Substitutions in a helical minibinder against ribonuclease VapC

The binder covered a largely helical surface of the bacterial ribonuclease VapC, where a patch of leucine, valine and isoleucine side chains was bordered by loops and charged residues. All structures and binding effects described here were computational estimates that would still need testing in the laboratory.

Target sequence: MSPVLLDTGPLVALVVGTDARHGWAIDQLKSMAPPLITCEAVIAEACFLLKREKLDPTEVIRLARAGLFEVRFDFGREAAVLQELMTRYRDQPMSFADACLVRLAELHPQSSVWTLDRDFKIYRRNRRSSIPLISPFD

Starting binder sequence: MKKALKEMKKELKELEKKFKEIEKKYEKDDEDDDLKEAIRDLIEDARAALEEGASEAWIYALLIMVEIAIKKLEKKIKKKKK

This is the structural model for those sequences.
């Protein structure tokens, strides 16, 4: 099974049962092998968005503890690469979480990024290579 | 493994019971049909996952999602009473 890198969009879609992409996210997850791989930046974004939905943000933590996903990202080791990535894409809407996921895609060359964000079509791993995506858009 | 499976089955039964109580109490309320249907689908997915022996991670995630959706439904119903 290829590693799946979890972005904020699908994580929120799973938790918010009335999200337009909820059914799609559940169907995609059925074909995946937990744990998914992510970073604290994604967790922070998901917690923020759940709070705005008036849901309990600790539910994200419960999902991690259940084994749905885990963090495999070391900011201290990757800071130089992250600075370079965010500088390279400063004219794009690349968030810190996006930069971390691009770096995770470099660290896990057989992985795909699970995302709802079309901007991942713009980002490149290893400067040149398109990033394999799991997304509802073609 | 067997201990976790027993606990997950118990939790699903408790969540199903809670949802059925909500449905009975508010059965004439056609609002929130999307959320009620999402809860039914998640419960069915959790039951199927338990019967098929899916991973603990997947089953627990489904149970958490059921609980979240039920809590949201309860909040929406309380708001209507205000």
């Amino acid at each position: 099974m290829s590693p799946v890198l979890l972005d904020t969009g699908p994580l929120v879609a799973l938790v918010v049962g009335t999200d337009a992409r909820h059914g799609w996210a559940i169907d995609q997850l059925k074909s995946m092998a937990p744990p998914l791989i992510t970073c604290e930046a994604v967790i922070a974004e998901a917690c923020f968005l759940l709070k705005r939905e008036k849901l309990d943000p600790t539910e994200v933590i419960r999902l991690a503890r259940a084994g749905l996903f885990e963090v495999r990202f070391d900011f201290g080791r990757e800071a130089a690469v992250l600075q370079e990535l965010m500088t390279r894409y400063r004219d794009q809407p690349m968030s810190f979480a996006d930069a971390c996921l691009v770096r995770l895609a470099e660290l896990h060359p057989q992985s795909s990024v699970w995302t709802l964000d079309r901007d991942f079509k713009i980002y490149r791993r290893n400067r040149r290579s398109s990033i394999p995506l799991i997304s509802p858009f073609d | 493994m067997k201990k976790a499976l027993k606990e997950m089955k118990k939790e699903l039964k408790e969540l199903e019971k809670k949802f059925k109580e909500i449905e009975k109490k508010y059965e004439k309320d056609d609002e929130d049909d999307d959320l009620k249907e999402a809860i039914r689908d998640l419960i069915e997915d959790a039951r199927a996952a338990l019967e098929e022996g899916a991973s603990e991670a997947w089953i627990y995630a489904l149970l958490i999602m059921v609980e979240i959706a039920i809590k949201k439904l309860e909040k929406k119903i309380k708001k209507k009473k205000k």

The 82-residue binder met this surface with its second and third helices. On the second, Leu42 lay against target His22 and Ile26, and Asp45 paired with target Lys30. The third laid Trp58, Ala61, Ile64, Met65 and Ile68 across the hydrophobic patch. Each variant was made from the best design so far and compared with it, and only improvements were carried forward.

L35G, in the binder's second helix, was predicted to diminish binding. Leu35 had rested on Thr18 in a target loop, and the glycine variant could not be placed on the target with confidence. Glycine has no side chain to pack and tends to destabilize helices, so either effect may have contributed.

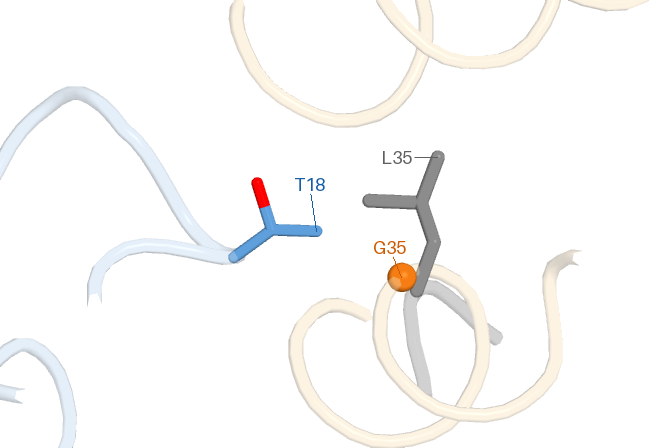
Binder substitution L35G beside target Thr18, with the old side chain in gray, the new residue in orange and the target in blue. Dashes in these pictures mark polar contacts in a single prediction; the description keeps to bonds found in a majority of the models.

Together, L42Y and E67G were predicted to be severely damaging. Leu42 had packed against target His22 and Ile26, while Glu67, on the third helix, had formed a salt bridge with target Arg62. No reliable binding mode emerged for the variant. Crowding by tyrosine, loss of the charge pair and a glycine within the helix were all plausible causes, but they could not be separated.

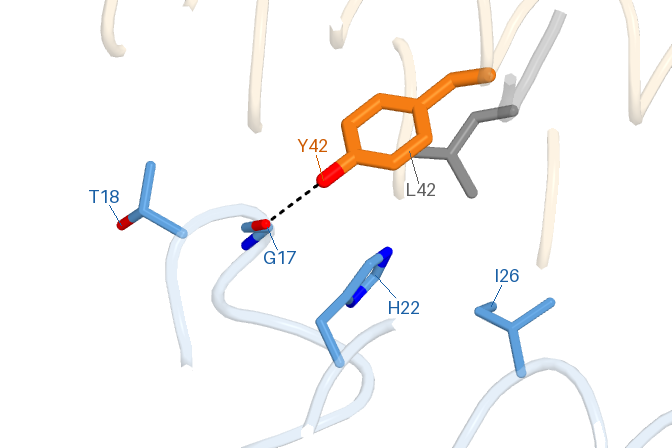
Binder substitution L42Y with target Gly17, Thr18, His22 and Ile26.

The second-helix substitution D45A was predicted to diminish binding, though with some uncertainty. The salt bridge from Asp45 to target Lys30 disappeared, and alanine only grazed target Ile26. A methyl group may have been too short to keep a useful contact with the lysine.

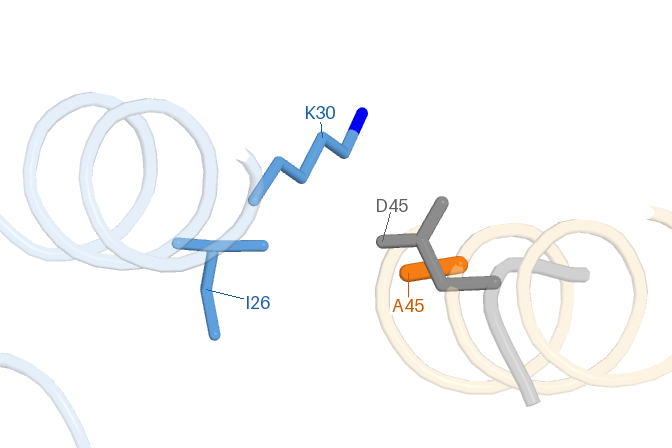
Binder substitution D45A with target Ile26 and Lys30.

On the third helix, K72Q was predicted to boost binding. Lys72 had hydrogen-bonded to target Thr18 and lain against target Leu55. Glutamine kept the leucine contact and hydrogen-bonded to the backbone of target Gly17, a residue that binder Leu35 now also touched. A neutral side chain may have been easier than a charged one to accommodate between the loop and the leucine. K72Q was carried forward.

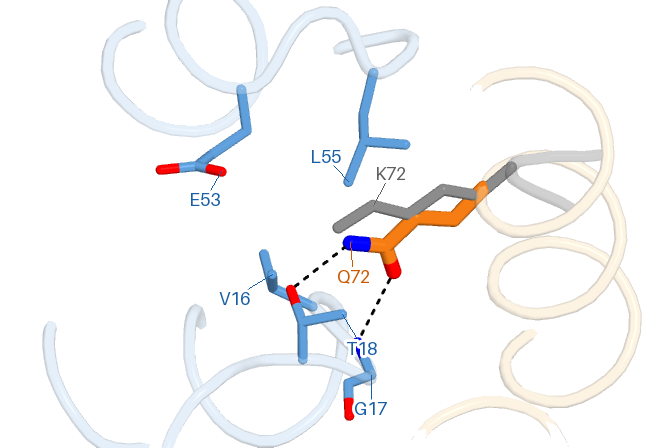
Binder substitution K72Q with target Val16, Gly17, Thr18, Glu53 and Leu55.

W58L, near the start of the third helix, was predicted to be highly advantageous. Tryptophan had contacted target Leu29 and Lys30, whereas leucine contacted only Leu29, and binder Met65 also lost its contact with target Ile26. These losses did not explain the gain, although the bulky indole may have fitted poorly against this target helix. The best design so far now carried both W58L and K72Q.

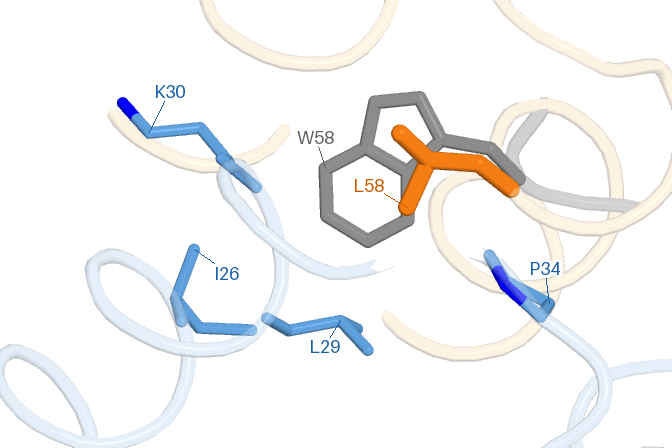
Binder substitution W58L with target Ile26, Leu29, Lys30 and Pro34.

A variant combining M1I and D45T was predicted to leave binding about the same. Neither residue at the binder's N-terminus made steady contact with the target. Thr45 gave up the salt bridge to target Lys30 but still packed against it, and binder Leu58 gained a contact with target Pro34. Set beside D45A, this suggested that touching the lysine mattered more than pairing with its charge. Neither substitution was retained.

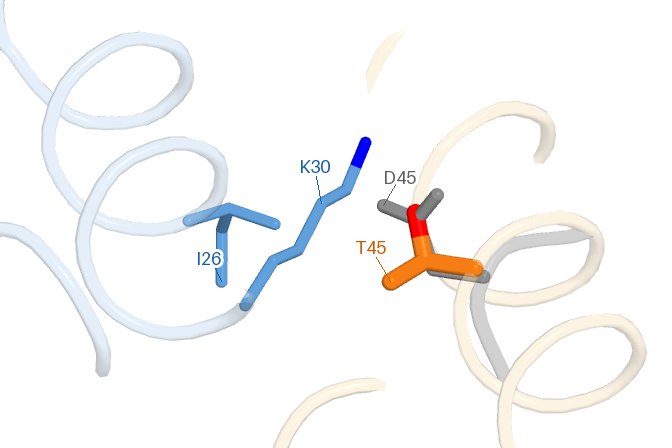
Binder substitution D45T with target Ile26 and Lys30.

I68N was predicted to diminish binding sharply. From the third helix, Ile68 had packed among target Val15, Leu55 and Glu59. Asparagine made only glancing contact with target Ala33 and Pro34, on a different part of the surface, indicating that the modelled binder had shifted. A polar amide was probably a poor match for the largely nonpolar site that isoleucine had filled.

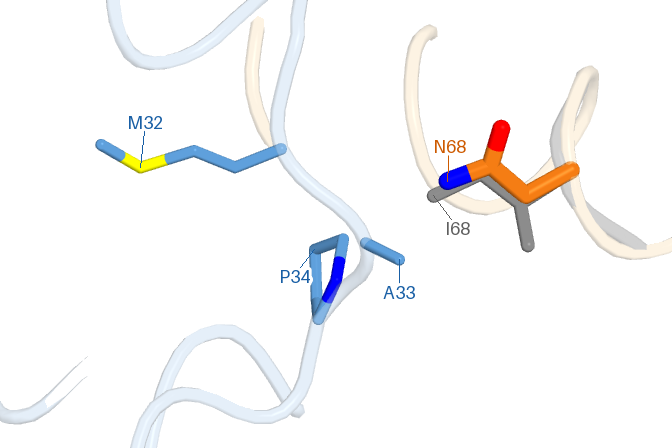
Binder substitution I68N with target Met32, Ala33 and Pro34, the old binder laid onto the new pose.

Y60H, also on the third helix, was predicted to be tolerated. Tyrosine had only brushed target Ala66, and histidine packed against it. The closer contact with this small side chain apparently added little, and Tyr60 stayed.

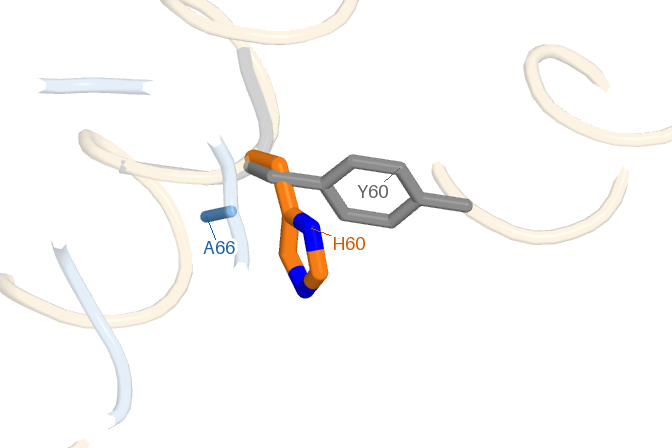
Binder substitution Y60H beside target Ala66.

On its own, M1I was predicted to be neutral. Neither methionine nor isoleucine engaged the target steadily from the binder's N-terminal loop, consistent with the earlier variant that included this substitution.

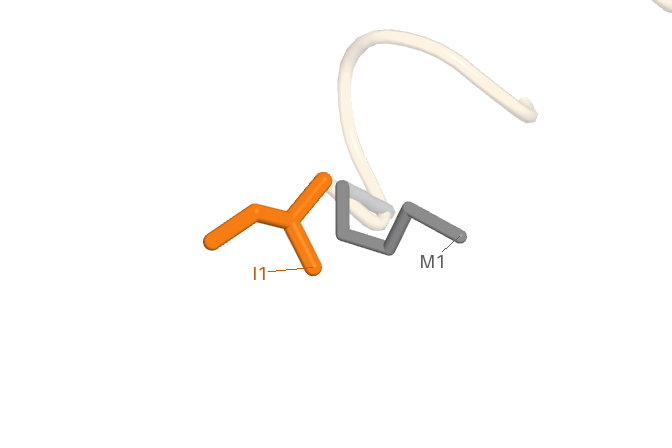
Binder substitution M1I, with no target residue close enough to be drawn.

For D41Y, no appreciable change in binding was predicted. Although this second-helix position adjoined binder Leu42, neither aspartate nor tyrosine made a lasting target contact. Successive helical residues point about 100 degrees apart, so even a large neighbour of an interface residue can miss the target.

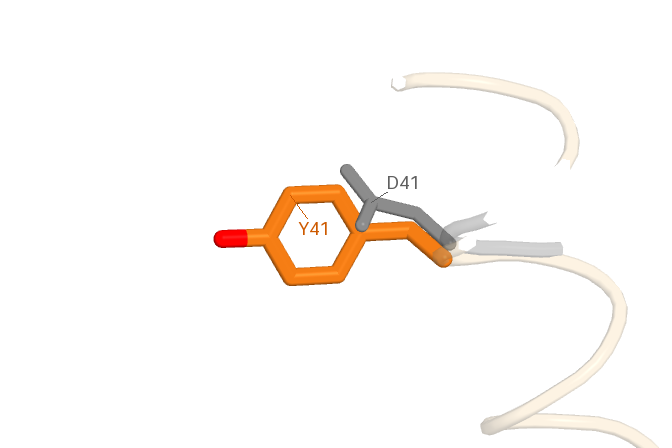
Binder substitution D41Y, with no target residue near enough to show.

A57P was predicted to be tolerated, without a gain. Proline sat against target Pro34 and Gly67, just as alanine had. Proline usually disrupts a helix, but this position lay near the start of the third helix, where its missing backbone amide hydrogen probably cost little.

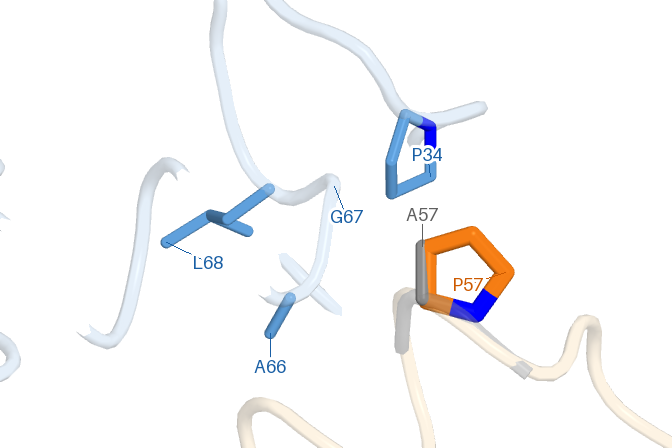
Binder substitution A57P with target Pro34, Ala66, Gly67 and Leu68.

With I68V, predicted binding stayed about level. Valine, one carbon smaller than isoleucine, kept the contacts with target Leu55 and Glu59 but no longer reached target Val15. Unlike asparagine, it preserved a branched hydrophobic surface, which appeared sufficient at this site. The best design so far kept Ile68.

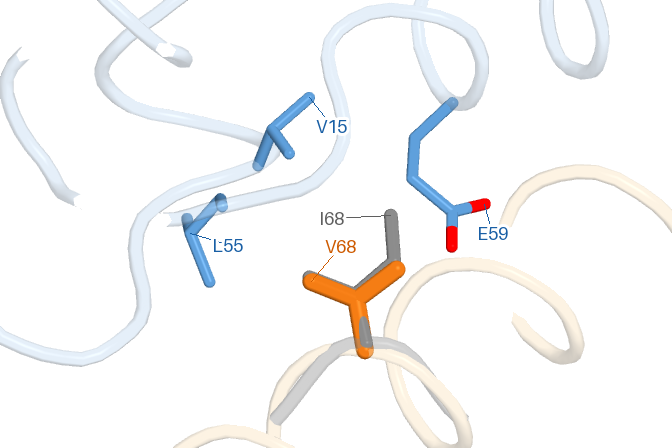
Binder substitution I68V with target Val15, Leu55 and Glu59.

The third-helix pair M65L and I68M was predicted to have little net effect. Met65 had contacted target Leu14, and leucine extended this to target Val15 and Leu63. Met68 held on to target Val15 and Glu59 but lost Leu55. Elsewhere, binder Gln72 gained a hydrogen bond to the backbone of target Val15 and binder Lys75 packed against target Lys54, while binder Leu42 lost target His22. Gains and losses may have offset one another, and the pair was not carried forward.

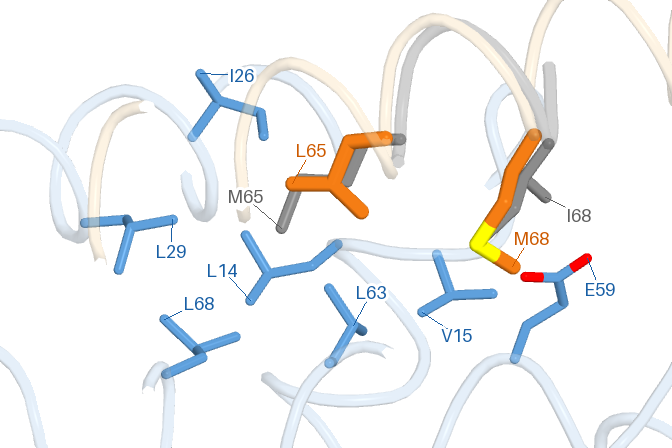
Binder substitutions M65L and I68M with target Leu14, Val15, Ile26, Leu29, Glu59, Leu63 and Leu68.

Introduced together, L58F and Q72H were predicted to be tolerated. Phenylalanine kept the contact with target Leu29 and also reached target Lys30, as tryptophan had, so touching that lysine was unlikely to have been tryptophan's drawback. In the best design so far, Gln72 hydrogen-bonded to both target Thr18 and the Gly17 backbone. Histidine made neither bond and rested against target Thr18 and Leu55. The individual effects were not resolved, and neither substitution was kept.

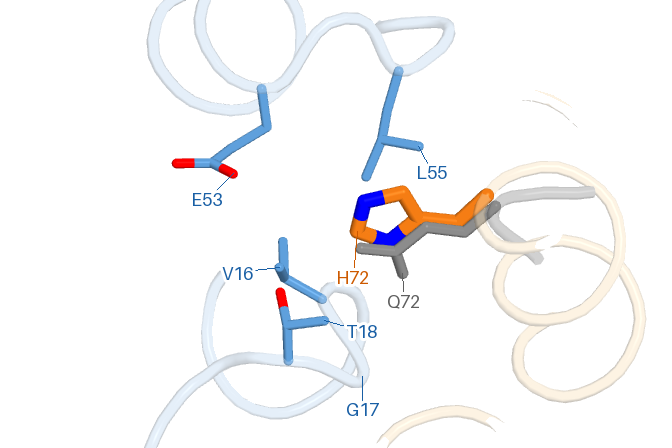
Binder substitution Q72H with target Val16, Gly17, Thr18, Glu53 and Leu55.

The charge reversal E37K was predicted neither to boost nor to diminish binding. This second-helix position had no persistent target contact with either glutamate or lysine, which probably explained its indifference to charge.

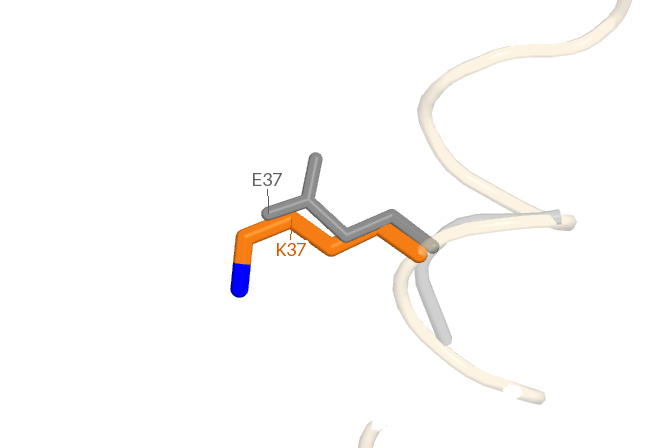
Binder substitution E37K, with no target residue within drawing range.

I68Y was predicted to be strongly damaging. Whereas isoleucine had fitted among target Val15, Leu55 and Glu59, the tyrosine variant yielded no dependable model of the complex. Given the results with valine, methionine and asparagine, the site seemed to need a moderately sized nonpolar side chain, and the phenol ring was probably too large, too polar or both.

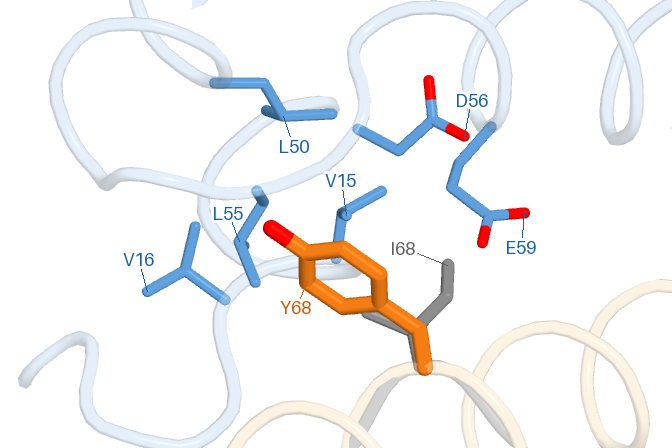
Binder substitution I68Y laid onto the earlier design's pose, with target Val15, Val16, Leu50, Leu55, Asp56 and Glu59.

Q72M left predicted binding essentially unchanged. Methionine exchanged glutamine's hydrogen bonds to target Gly17 and Thr18 for packing against target Val16 and Thr18, and it kept the contact with target Leu55. Those hydrogen bonds therefore seemed replaceable, supporting the inference that the benefit of K72Q came from removing lysine. Gln72 remained in place.

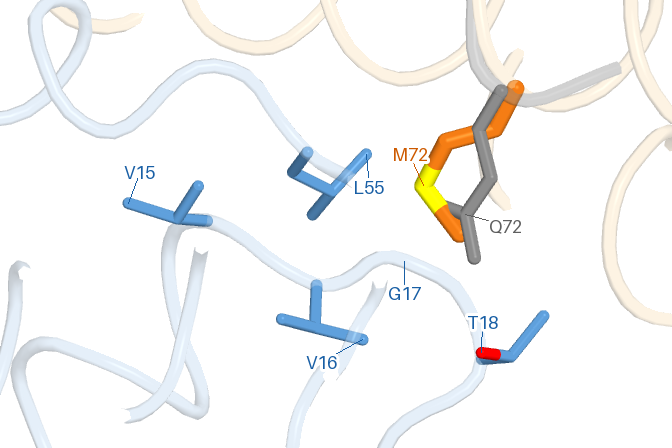
Binder substitution Q72M with target Val15, Val16, Gly17, Thr18 and Leu55.

M65F and A69N, one turn apart on the third helix, were jointly predicted to boost binding. Where Met65 had contacted only target Leu14, phenylalanine spanned target Leu14, Val15, Ile26, Leu29 and Leu63. Ala69 had made no steady contact, but asparagine hydrogen-bonded to the backbone of target Val15 and Gly17. Binder Ala38 replaced Leu35 in packing against target Gly17, and binder Gln72 lost its hydrogen bond to that residue. Fuller coverage of the hydrophobic patch and pairing with exposed backbone could both have helped, but no variant isolated either substitution. Both were kept.

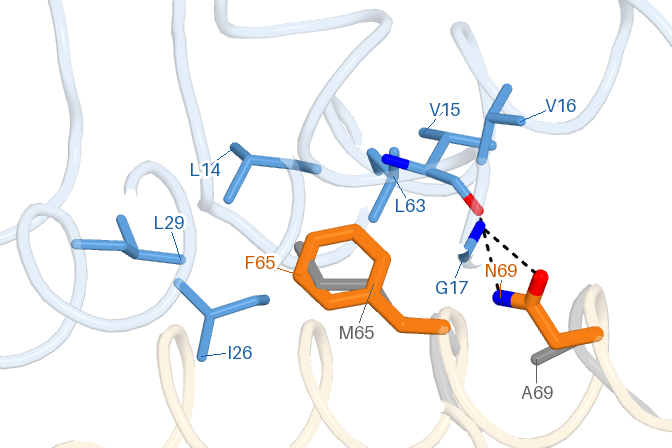
Binder substitutions M65F and A69N with target Leu14, Val15, Val16, Gly17, Ile26, Leu29 and Leu63.

The best design overall thus carried W58L, M65F, A69N and K72Q. It was predicted to bind far better than the starting design, and its interface was modelled with confidence.

Final binder sequence: MKKALKEMKKELKELEKKFKEIEKKYEKDDEDDDLKEAIRDLIEDARAALEEGASEALIYALLIFVEINIKQLEKKIKKKKK

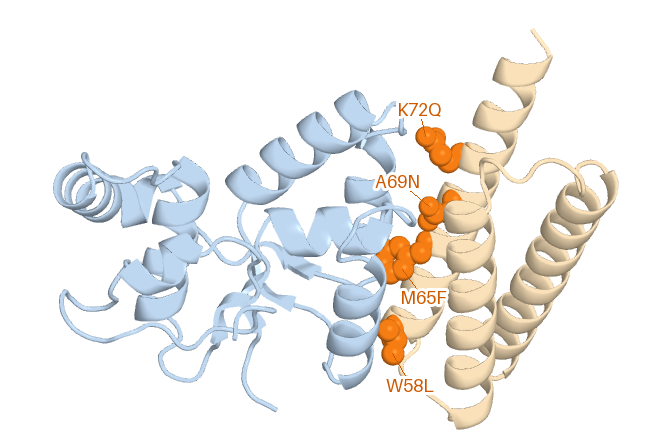
The whole final complex, with the target in pale blue, the binder in pale orange and the side chains that differ from the start as orange spheres.

Against this surface of VapC, the predictions favored a helix presenting hydrophobic side chains sized to their sites. Binder position 58 did much better with leucine than with tryptophan against target Leu29. Position 68, near target Val15 and Glu59, accepted isoleucine, valine or, alongside Leu65, methionine. Phenylalanine at 65 over the hydrophobic patch was favored in combination with asparagine at 69 against the adjoining target backbone. Position 72 preferred an uncharged residue such as glutamine or methionine beside target Leu55.

Around this core, the predictions supported keeping binder Leu35 against target Thr18 and having a residue at 45, aspartate or threonine, that reached target Lys30. They also supported retaining binder Leu42 and Glu67, although these were only changed together. Substitutions at binder positions 1, 37, 41, 57 and 60 offered no predicted gain. The choices to avoid were asparagine or tyrosine at 68, tryptophan at 58, lysine at 72, glycine at 35, the combination of L42Y and E67G, and probably alanine at 45.